Side-chain edits in a minibinder for a putative pre-16S rRNA nuclease

The target is a putative pre-16S rRNA nuclease from a candidate division NC10 bacterium.

Target sequence: MKVLAVDWGWAKYGLAVSDDLGLTAHGLGTFPRRSEAQMLDAIAEQVGALHVDAIVVGLPRNMDGSDGPSAEAARAFAKALEDRSRLPVHLWDERLTTMAAERMLVGAGVRRRARRGLVDQVAATLILQGFLDRQRAAARRDAP

Starting binder, an 82-residue minibinder: SEENEEILLDILEEKMNEMHAIVMEVKRRGKKKKDVKLAKKILDKFKEEMLKDVKEYVGGDPEFVELVNNTYEEILAILLSN

The predicted pose of the binder on its target:
């Protein structure tokens, strides 16, 4: 099962894709969001070219579990993407995977400005890897 | 340059998130007429600042001007809709 992850933003978006077995995430880059229609078309092209079976969209939430300002926009985008692609679109809570990456970089002594840049560069990959890890854990629990 | 475009996109993203947060606060407060008018003035100022950023970082590249205009209209529509 090949999965595509989207890190949605107002001005830009990030993409990552899994291997064919759905085990490992690989970043595809960060791209300008010129309009929602343009972004949906670009993502649909990637879905076709990469033979994607499912999509995951990052959901930015406040630490108390409430939706942040961008969460409503990300949910609307996920709905539009599901309608456009006809693929299952899942939402992924970014809080724990982003915090884990931040904590590791702090432990390694990376300065705050450099940490933000590195986390932003890998945000879609972190979303995707977290989703894949959960899917494998669920599949292992249900296996005969 | 690609570095200038990346910096610009980060700047625009931050400002657009602030614009959206203002709109959501106005909606949470019941979309009172005077709050909507004030928010519109604030969004217009954000748009002006973002267009200056486009000029500074990418020389007024029409594709980035269009990005700013399109997203401003999207966020404005959220402010004005029910």
């Amino acid at each position: 099962m090949k999965v595509l992850a989207v890190d949605w933003g107002w001005a830009k978006y990030g993409l990552a894709v899994s291997d064919d077995l759905g085990l490992t995430a690989h970043g595809l880059g960060t791209f300008p969001r010129r309009s929602e229609a343009q972004m949906l078309d670009a993502i649909a092209e990637q879905v076709g070219a990469l033979h994607v079976d499912a999509i995951v969209v990052g959901l930015p939430r406040n630490m108390d579990g409430s939706d942040g300002p961008s969460a409503e926009a990300a949910r609307a985008f996920a709905k539009a993407l599901e309608d456009r692609s006809r693929l299952p679109v899942h939402l992924w809570d970014e809080r724990l995977t982003t915090m884990a990456a931040e904590r590791m970089l702090v432990g390694a002594g990376v300065r705050r400005r450099a940490r933000r840049g590195l986390v932003d560069q890998v945000a879609a990959t972190l979303i995707l890897q977290g989703f894949l890890d959960r899917q494998r854990a669920a599949a292992r629990r249900d296996a005969p | 340059s690609e570095e200038n475009e990346e910096i610009l996109l980060d700047i625009l993203e931050e400002k657009m998130n602030e614009m959206h947060a203002i709109v959501m606060e106005v909606k949470r407060r019941g979309k009172k007429k005077k709050d909507v008018k004030l928010a519109k003035k604030i969004l217009d100022k954000f748009k002006e600042e973002m267009l200056k950023d486009v000029k500074e970082y990418v020389g007024g590249d029409p594709e980035f001007v269009e990005l700013v205009n399109n997203t401003y209209e999207e966020i404005l529509a959220i402010l004005l809709s029910n």

Nothing here is measured: all structures and all effects on binding are a model's predictions.

The first mutant carries L9->V in helix 1 of the binder, where leucine rests against target A11 and P32. This edit is a predicted setback for binding, so the starting design stays. The model cannot place the mutant with confidence; valine may be too short to fill the space.

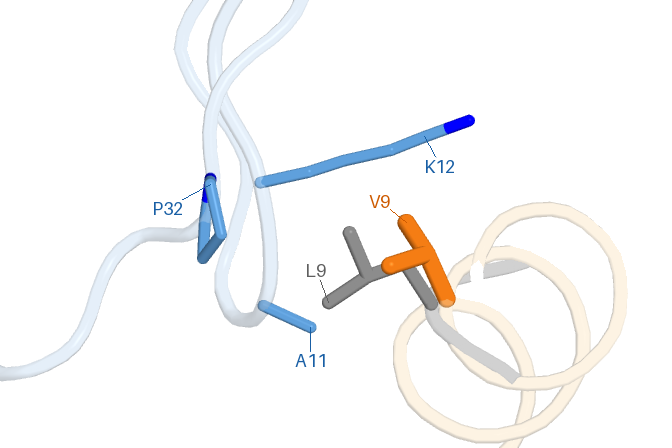
L9->V near target A11, K12 and P32, with the old side chain gray, the new one orange and target residues blue, overlaid on the earlier pose. Throughout, dashed lines are the polar contacts of just the one model drawn; the description keeps to bonds found in a majority of the models.

Next, E13->W in helix 1 comes with L67->F in helix 3. E13 lies against target G9, W10 and K12 and hydrogen-bonds to the backbone of W10 and A11; L67 touches target A11, R33 and R34. Binding is expected to be far weaker than for the starting design, and the pair is dropped. No reliable pose emerges. Lost hydrogen bonds or crowding by either ring could be responsible.

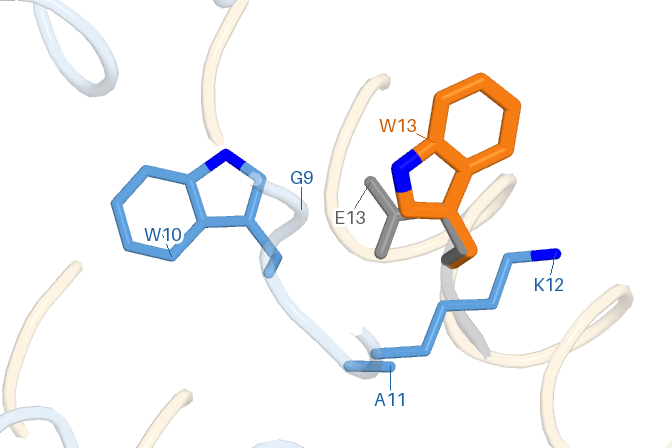
E13->W near target G9, W10, A11 and K12, overlaid on the earlier pose.

N70->D, in helix 3, replaces an asparagine that hydrogen-bonds to the backbone of target R34. Predicted binding goes down, and N70 stays. The mutant's placement is uncertain, but asparagine can donate a hydrogen bond to a backbone carbonyl and aspartate cannot, which may explain the loss.

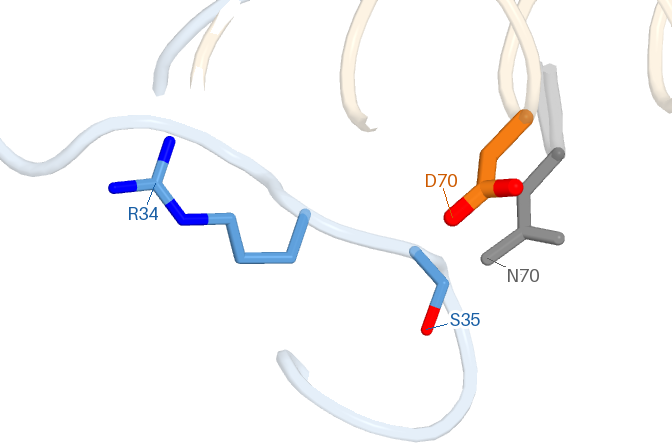
N70->D near target R34 and S35.

L67->E puts a charge where leucine meets target A11, R33 and R34. In the model this is a large setback, and it is discarded. There is no trustworthy pose to inspect. Despite the two arginines nearby, a carboxylate pressed against the target may lose more in shedding water than it regains.

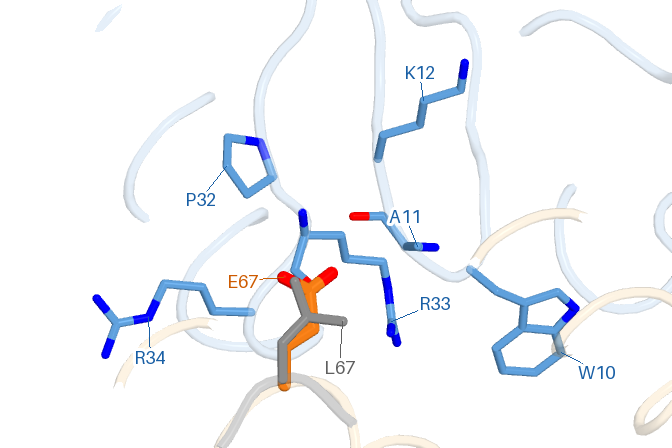
L67->E near target W10, A11, K12, P32, R33 and R34, overlaid on the earlier pose.

H20->F changes a helix 1 histidine that touches target W10 and P69 and hydrogen-bonds to the P69 backbone. The mutant is predicted to bind better than the starting design and becomes the best design so far. Phenylalanine gives up the hydrogen bond, keeps both neighbours and reaches target A73. This nonpolar patch seems to value a hydrophobic ring above a polar bond. Elsewhere, binder E74 is no longer close to the like-charged target E36.

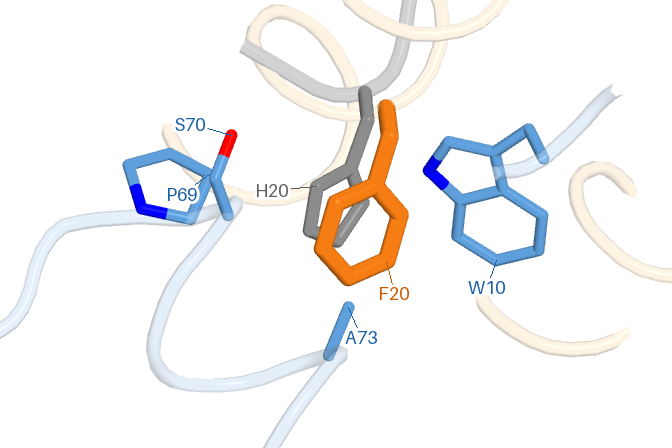
H20->F near target W10, P69, S70 and A73.

M16->F, one turn away, replaces a methionine lying against target W10 and A11. Computed binding stays about level, so M16 remains. The ring touches the same two residues, apparently adding little, and binder E74 is again near target E36.

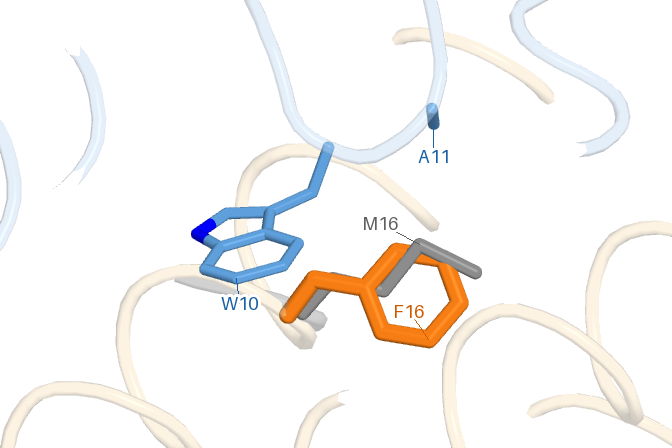
M16->F near target W10 and A11.

L67->Q replaces the leucine that, in the best design so far, contacts target A11, P32, R33 and R34. This edit is a predicted improvement and is kept. Glutamine still lies along R33 and R34, and adds hydrogen bonds to R34 and to the backbone of A11 and R33. It is shaped like glutamate but is neutral and can donate hydrogen bonds, which probably explains their opposite outcomes.

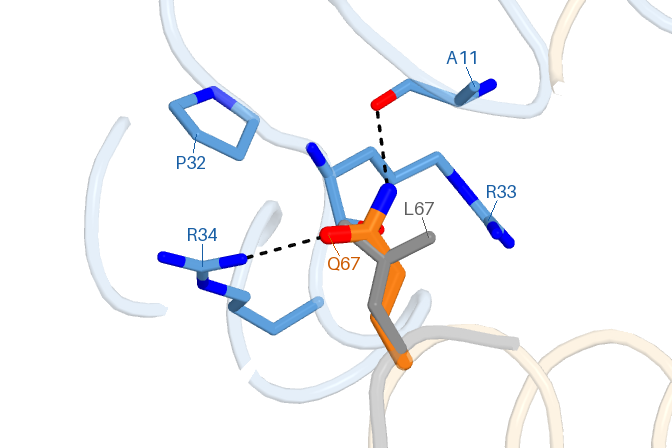
L67->Q near target A11, P32, R33 and R34.

I7->E and N17->D come together in helix 1. I7 has no lasting contact with the target, and N17 by now only grazes target W10 and S70. Modelled binding is stronger than for the best design so far, and both edits carry forward. The contacts are essentially unchanged, so they neither explain the gain nor show which edit supplies it.

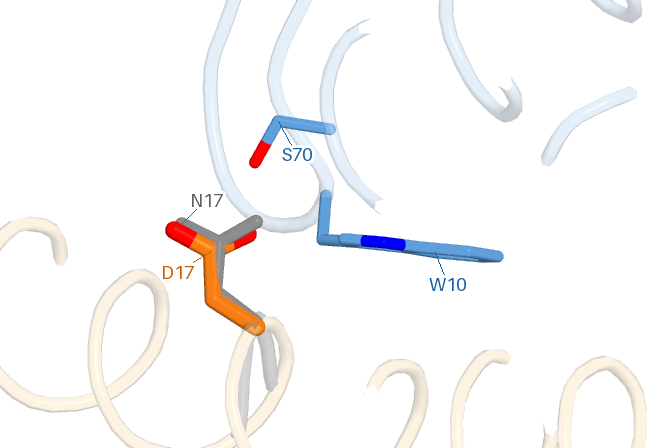
N17->D near target W10 and S70.

R29->K in helix 1 is paired with I42->L in helix 2; neither old residue holds a contact with the target. Predicted binding goes up, and both are kept. The new residues also stay clear of the target. An effect on the binder's own fold is possible, but the contacts give no explanation.

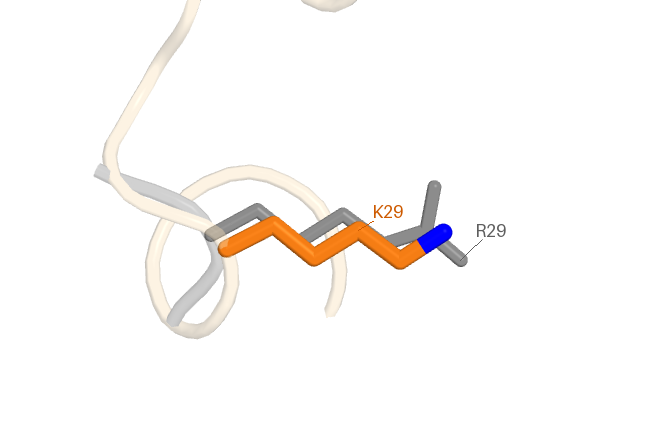
R29->K, with no target residue close enough to draw.

E74->F, in helix 3, replaces a glutamate that forms a salt bridge with target R33 and a hydrogen bond to the backbone of target E36. The model treats this as a large setback, and E74 stays. The complex is no longer confidently placed, plausibly because phenylalanine can make neither bond.

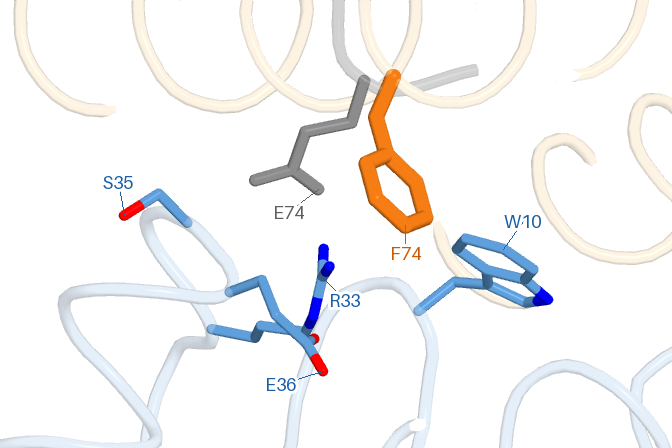
E74->F near target W10, R33, S35 and E36.

L9->G is combined with F64->Y in helix 3. L9 rests on target P32, while F64 only brushes target R34. Computed binding is much weaker than for the best design so far, and neither edit is kept. Glycine loses P32 and just grazes target A11; tyrosine lightly touches P32 and R34. Given the valine result, lost bulk at position 9 is a reasonable suspect, and glycine also tends to destabilize helices, but this pair cannot settle the cause.

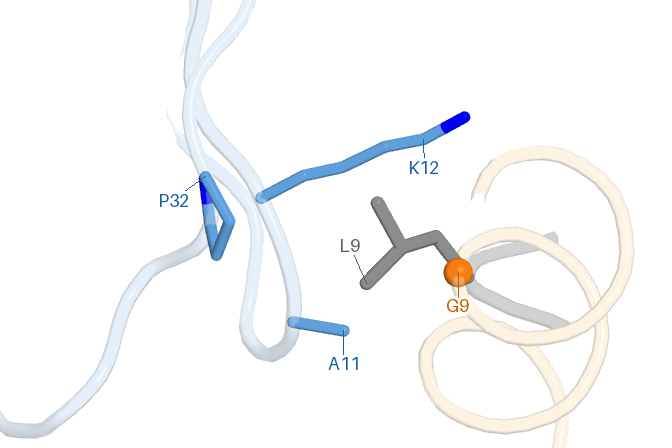
L9->G near target A11, K12 and P32.

F64->Y now comes with E63->Q. Both sites face target R34, which E63 holds in a salt bridge and F64 touches lightly. Expected binding stays about where it was, and the pair is not adopted. Glutamine hydrogen-bonds to R34, and both new side chains lie against it, perhaps compensating for the lost charge pair. Tyrosine's tolerance here points further toward glycine as the previous mutant's problem.

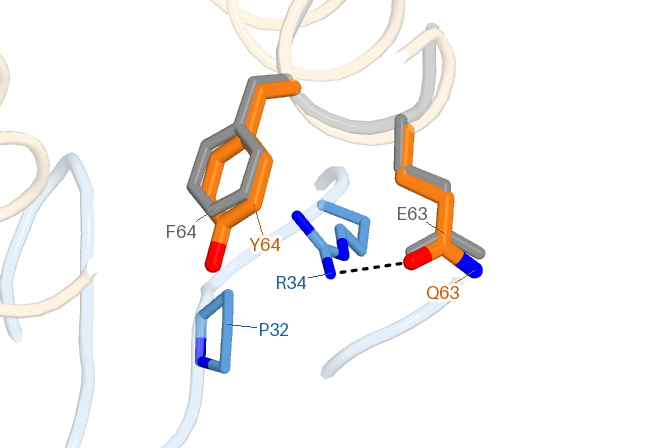
E63->Q and F64->Y near target P32 and R34.

E74->L puts an aliphatic side chain in place of the glutamate bonded to target R33 and the E36 backbone. It is a large predicted setback and is dropped. Again the pose is unreliable. Since two hydrophobic residues of different shape fare alike, the missing carboxylate is the likely cause.

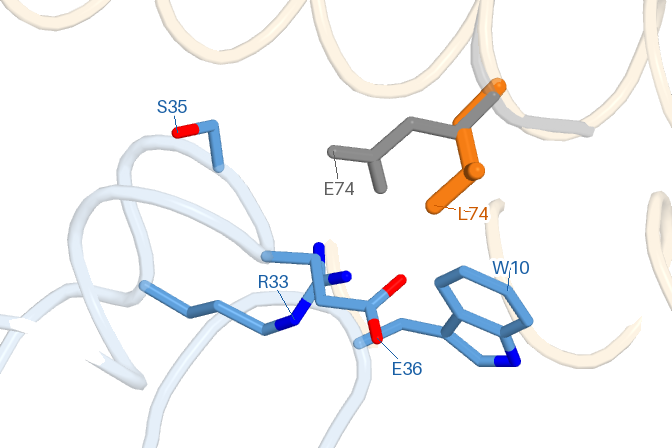
E74->L near target W10, R33, S35 and E36, overlaid on the earlier pose.

L38->K changes a helix 2 leucine that makes no consistent contact with the target. The mutant is predicted to bind better than the best design so far, and takes its place. Lysine makes no such contact either, so the interface does not account for the gain.

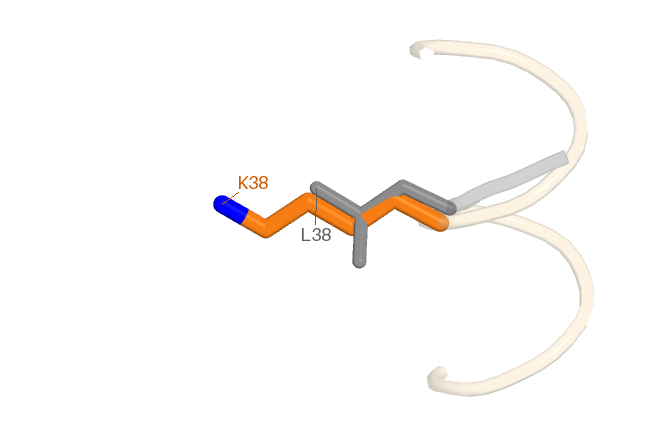
L38->K, with no target residue close enough to draw.

M16->E puts an acid in place of the methionine beside target W10 and A11. Modelled binding holds roughly steady, and M16 is retained. Glutamate keeps the W10 contact and loses A11. With methionine, phenylalanine and glutamate all comparable, this position appears permissive.

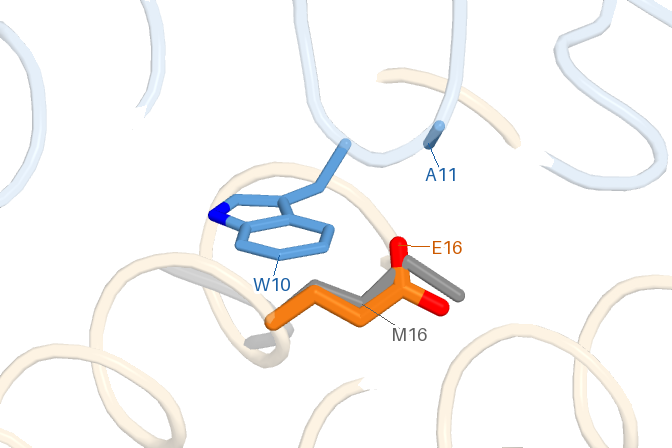
M16->E near target W10 and A11.

L12->W and E13->Y alter neighbours in helix 1. L12 only skims target A11, while E13 touches target G9 and A11 and hydrogen-bonds to the backbone of W10, A11 and K12. The pair is a large setback in the prediction and is discarded. The model finds no dependable pose. Both mutants with an aromatic residue at position 13 fare badly, suggesting that the glutamate's backbone bonds matter, though each carries a second edit.

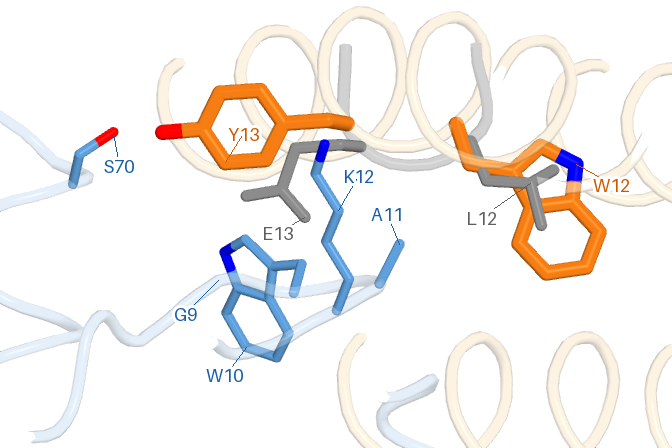
E13->Y and L12->W near target G9, W10, A11, K12 and S70, overlaid on the earlier pose.

N70->D is paired with I75->L in helix 3. N70 bonds to the backbone of target R34 and touches S35; I75 rests on target W10. Binding is expected to be weaker than for the best design so far, which stands. Leucine keeps the W10 contact, but aspartate loses the hydrogen bond and makes only faint contact with R34. Binder E74 also loses its bond to the target E36 backbone and sits near that residue's negative charge. The drop agrees with N70->D alone, although leucine may contribute.

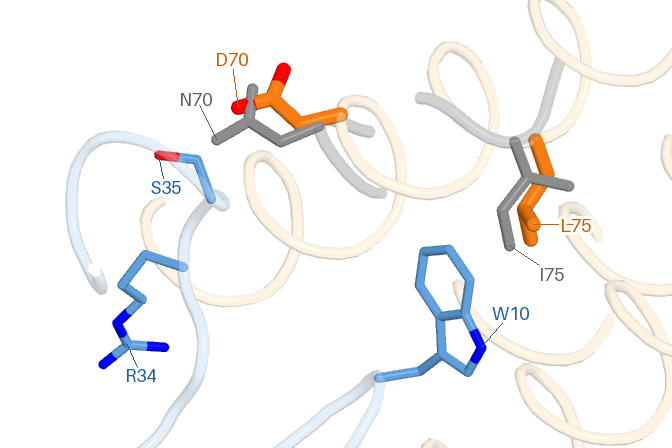
N70->D and I75->L near target W10, R34 and S35.

The best design overall carries I7->E, N17->D, H20->F, R29->K, L38->K, I42->L and L67->Q. It is predicted to bind far better than the starting design, with a confidently modelled interface.

Final binder: SEENEEELLDILEEKMDEMFAIVMEVKRKGKKKKDVKKAKKLLDKFKEEMLKDVKEYVGGDPEFVEQVNNTYEEILAILLSN

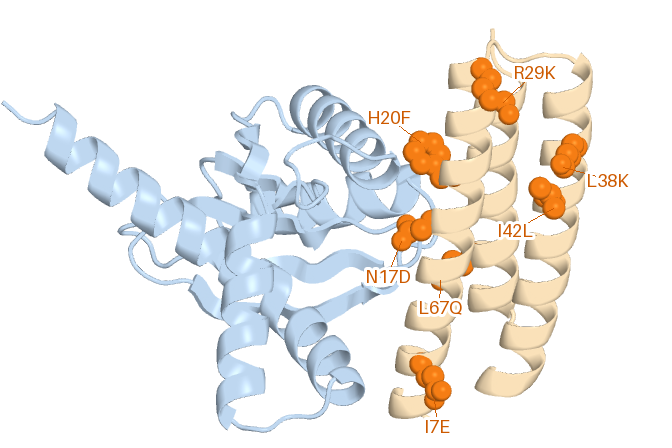
The final complex, with the target pale blue, the binder pale orange and side chains that differ from the start as orange spheres.

For this target, the predictions favor a binder whose helices 1 and 3 combine nonpolar cover with hydrogen bonds to the target's loop backbone. On the nonpolar side, they favor phenylalanine at binder position 20, against target W10, P69 and A73, and leucine at 9, against target A11 and P32. Binder M16, T71 and I75 also surround target W10, with position 16 accepting varied chemistry.

On the polar side, they favor glutamine at binder position 67 for the backbone of target A11 and R33, asparagine at 70 for the backbone of target R34, and glutamate at 74 for target R33 and the E36 backbone. Glutamate at 13, bonded to the backbone of target W10 through K12, also looks worth keeping, while the salt bridge from binder E63 appears replaceable, at least alongside Y64. The predictions disfavor smaller residues at 9, acids at 67 or 70, hydrophobic residues at 74 and, less certainly, aromatic rings at 13. Some computed gains come from edits with little or no target contact, and these offer no clear chemical rule.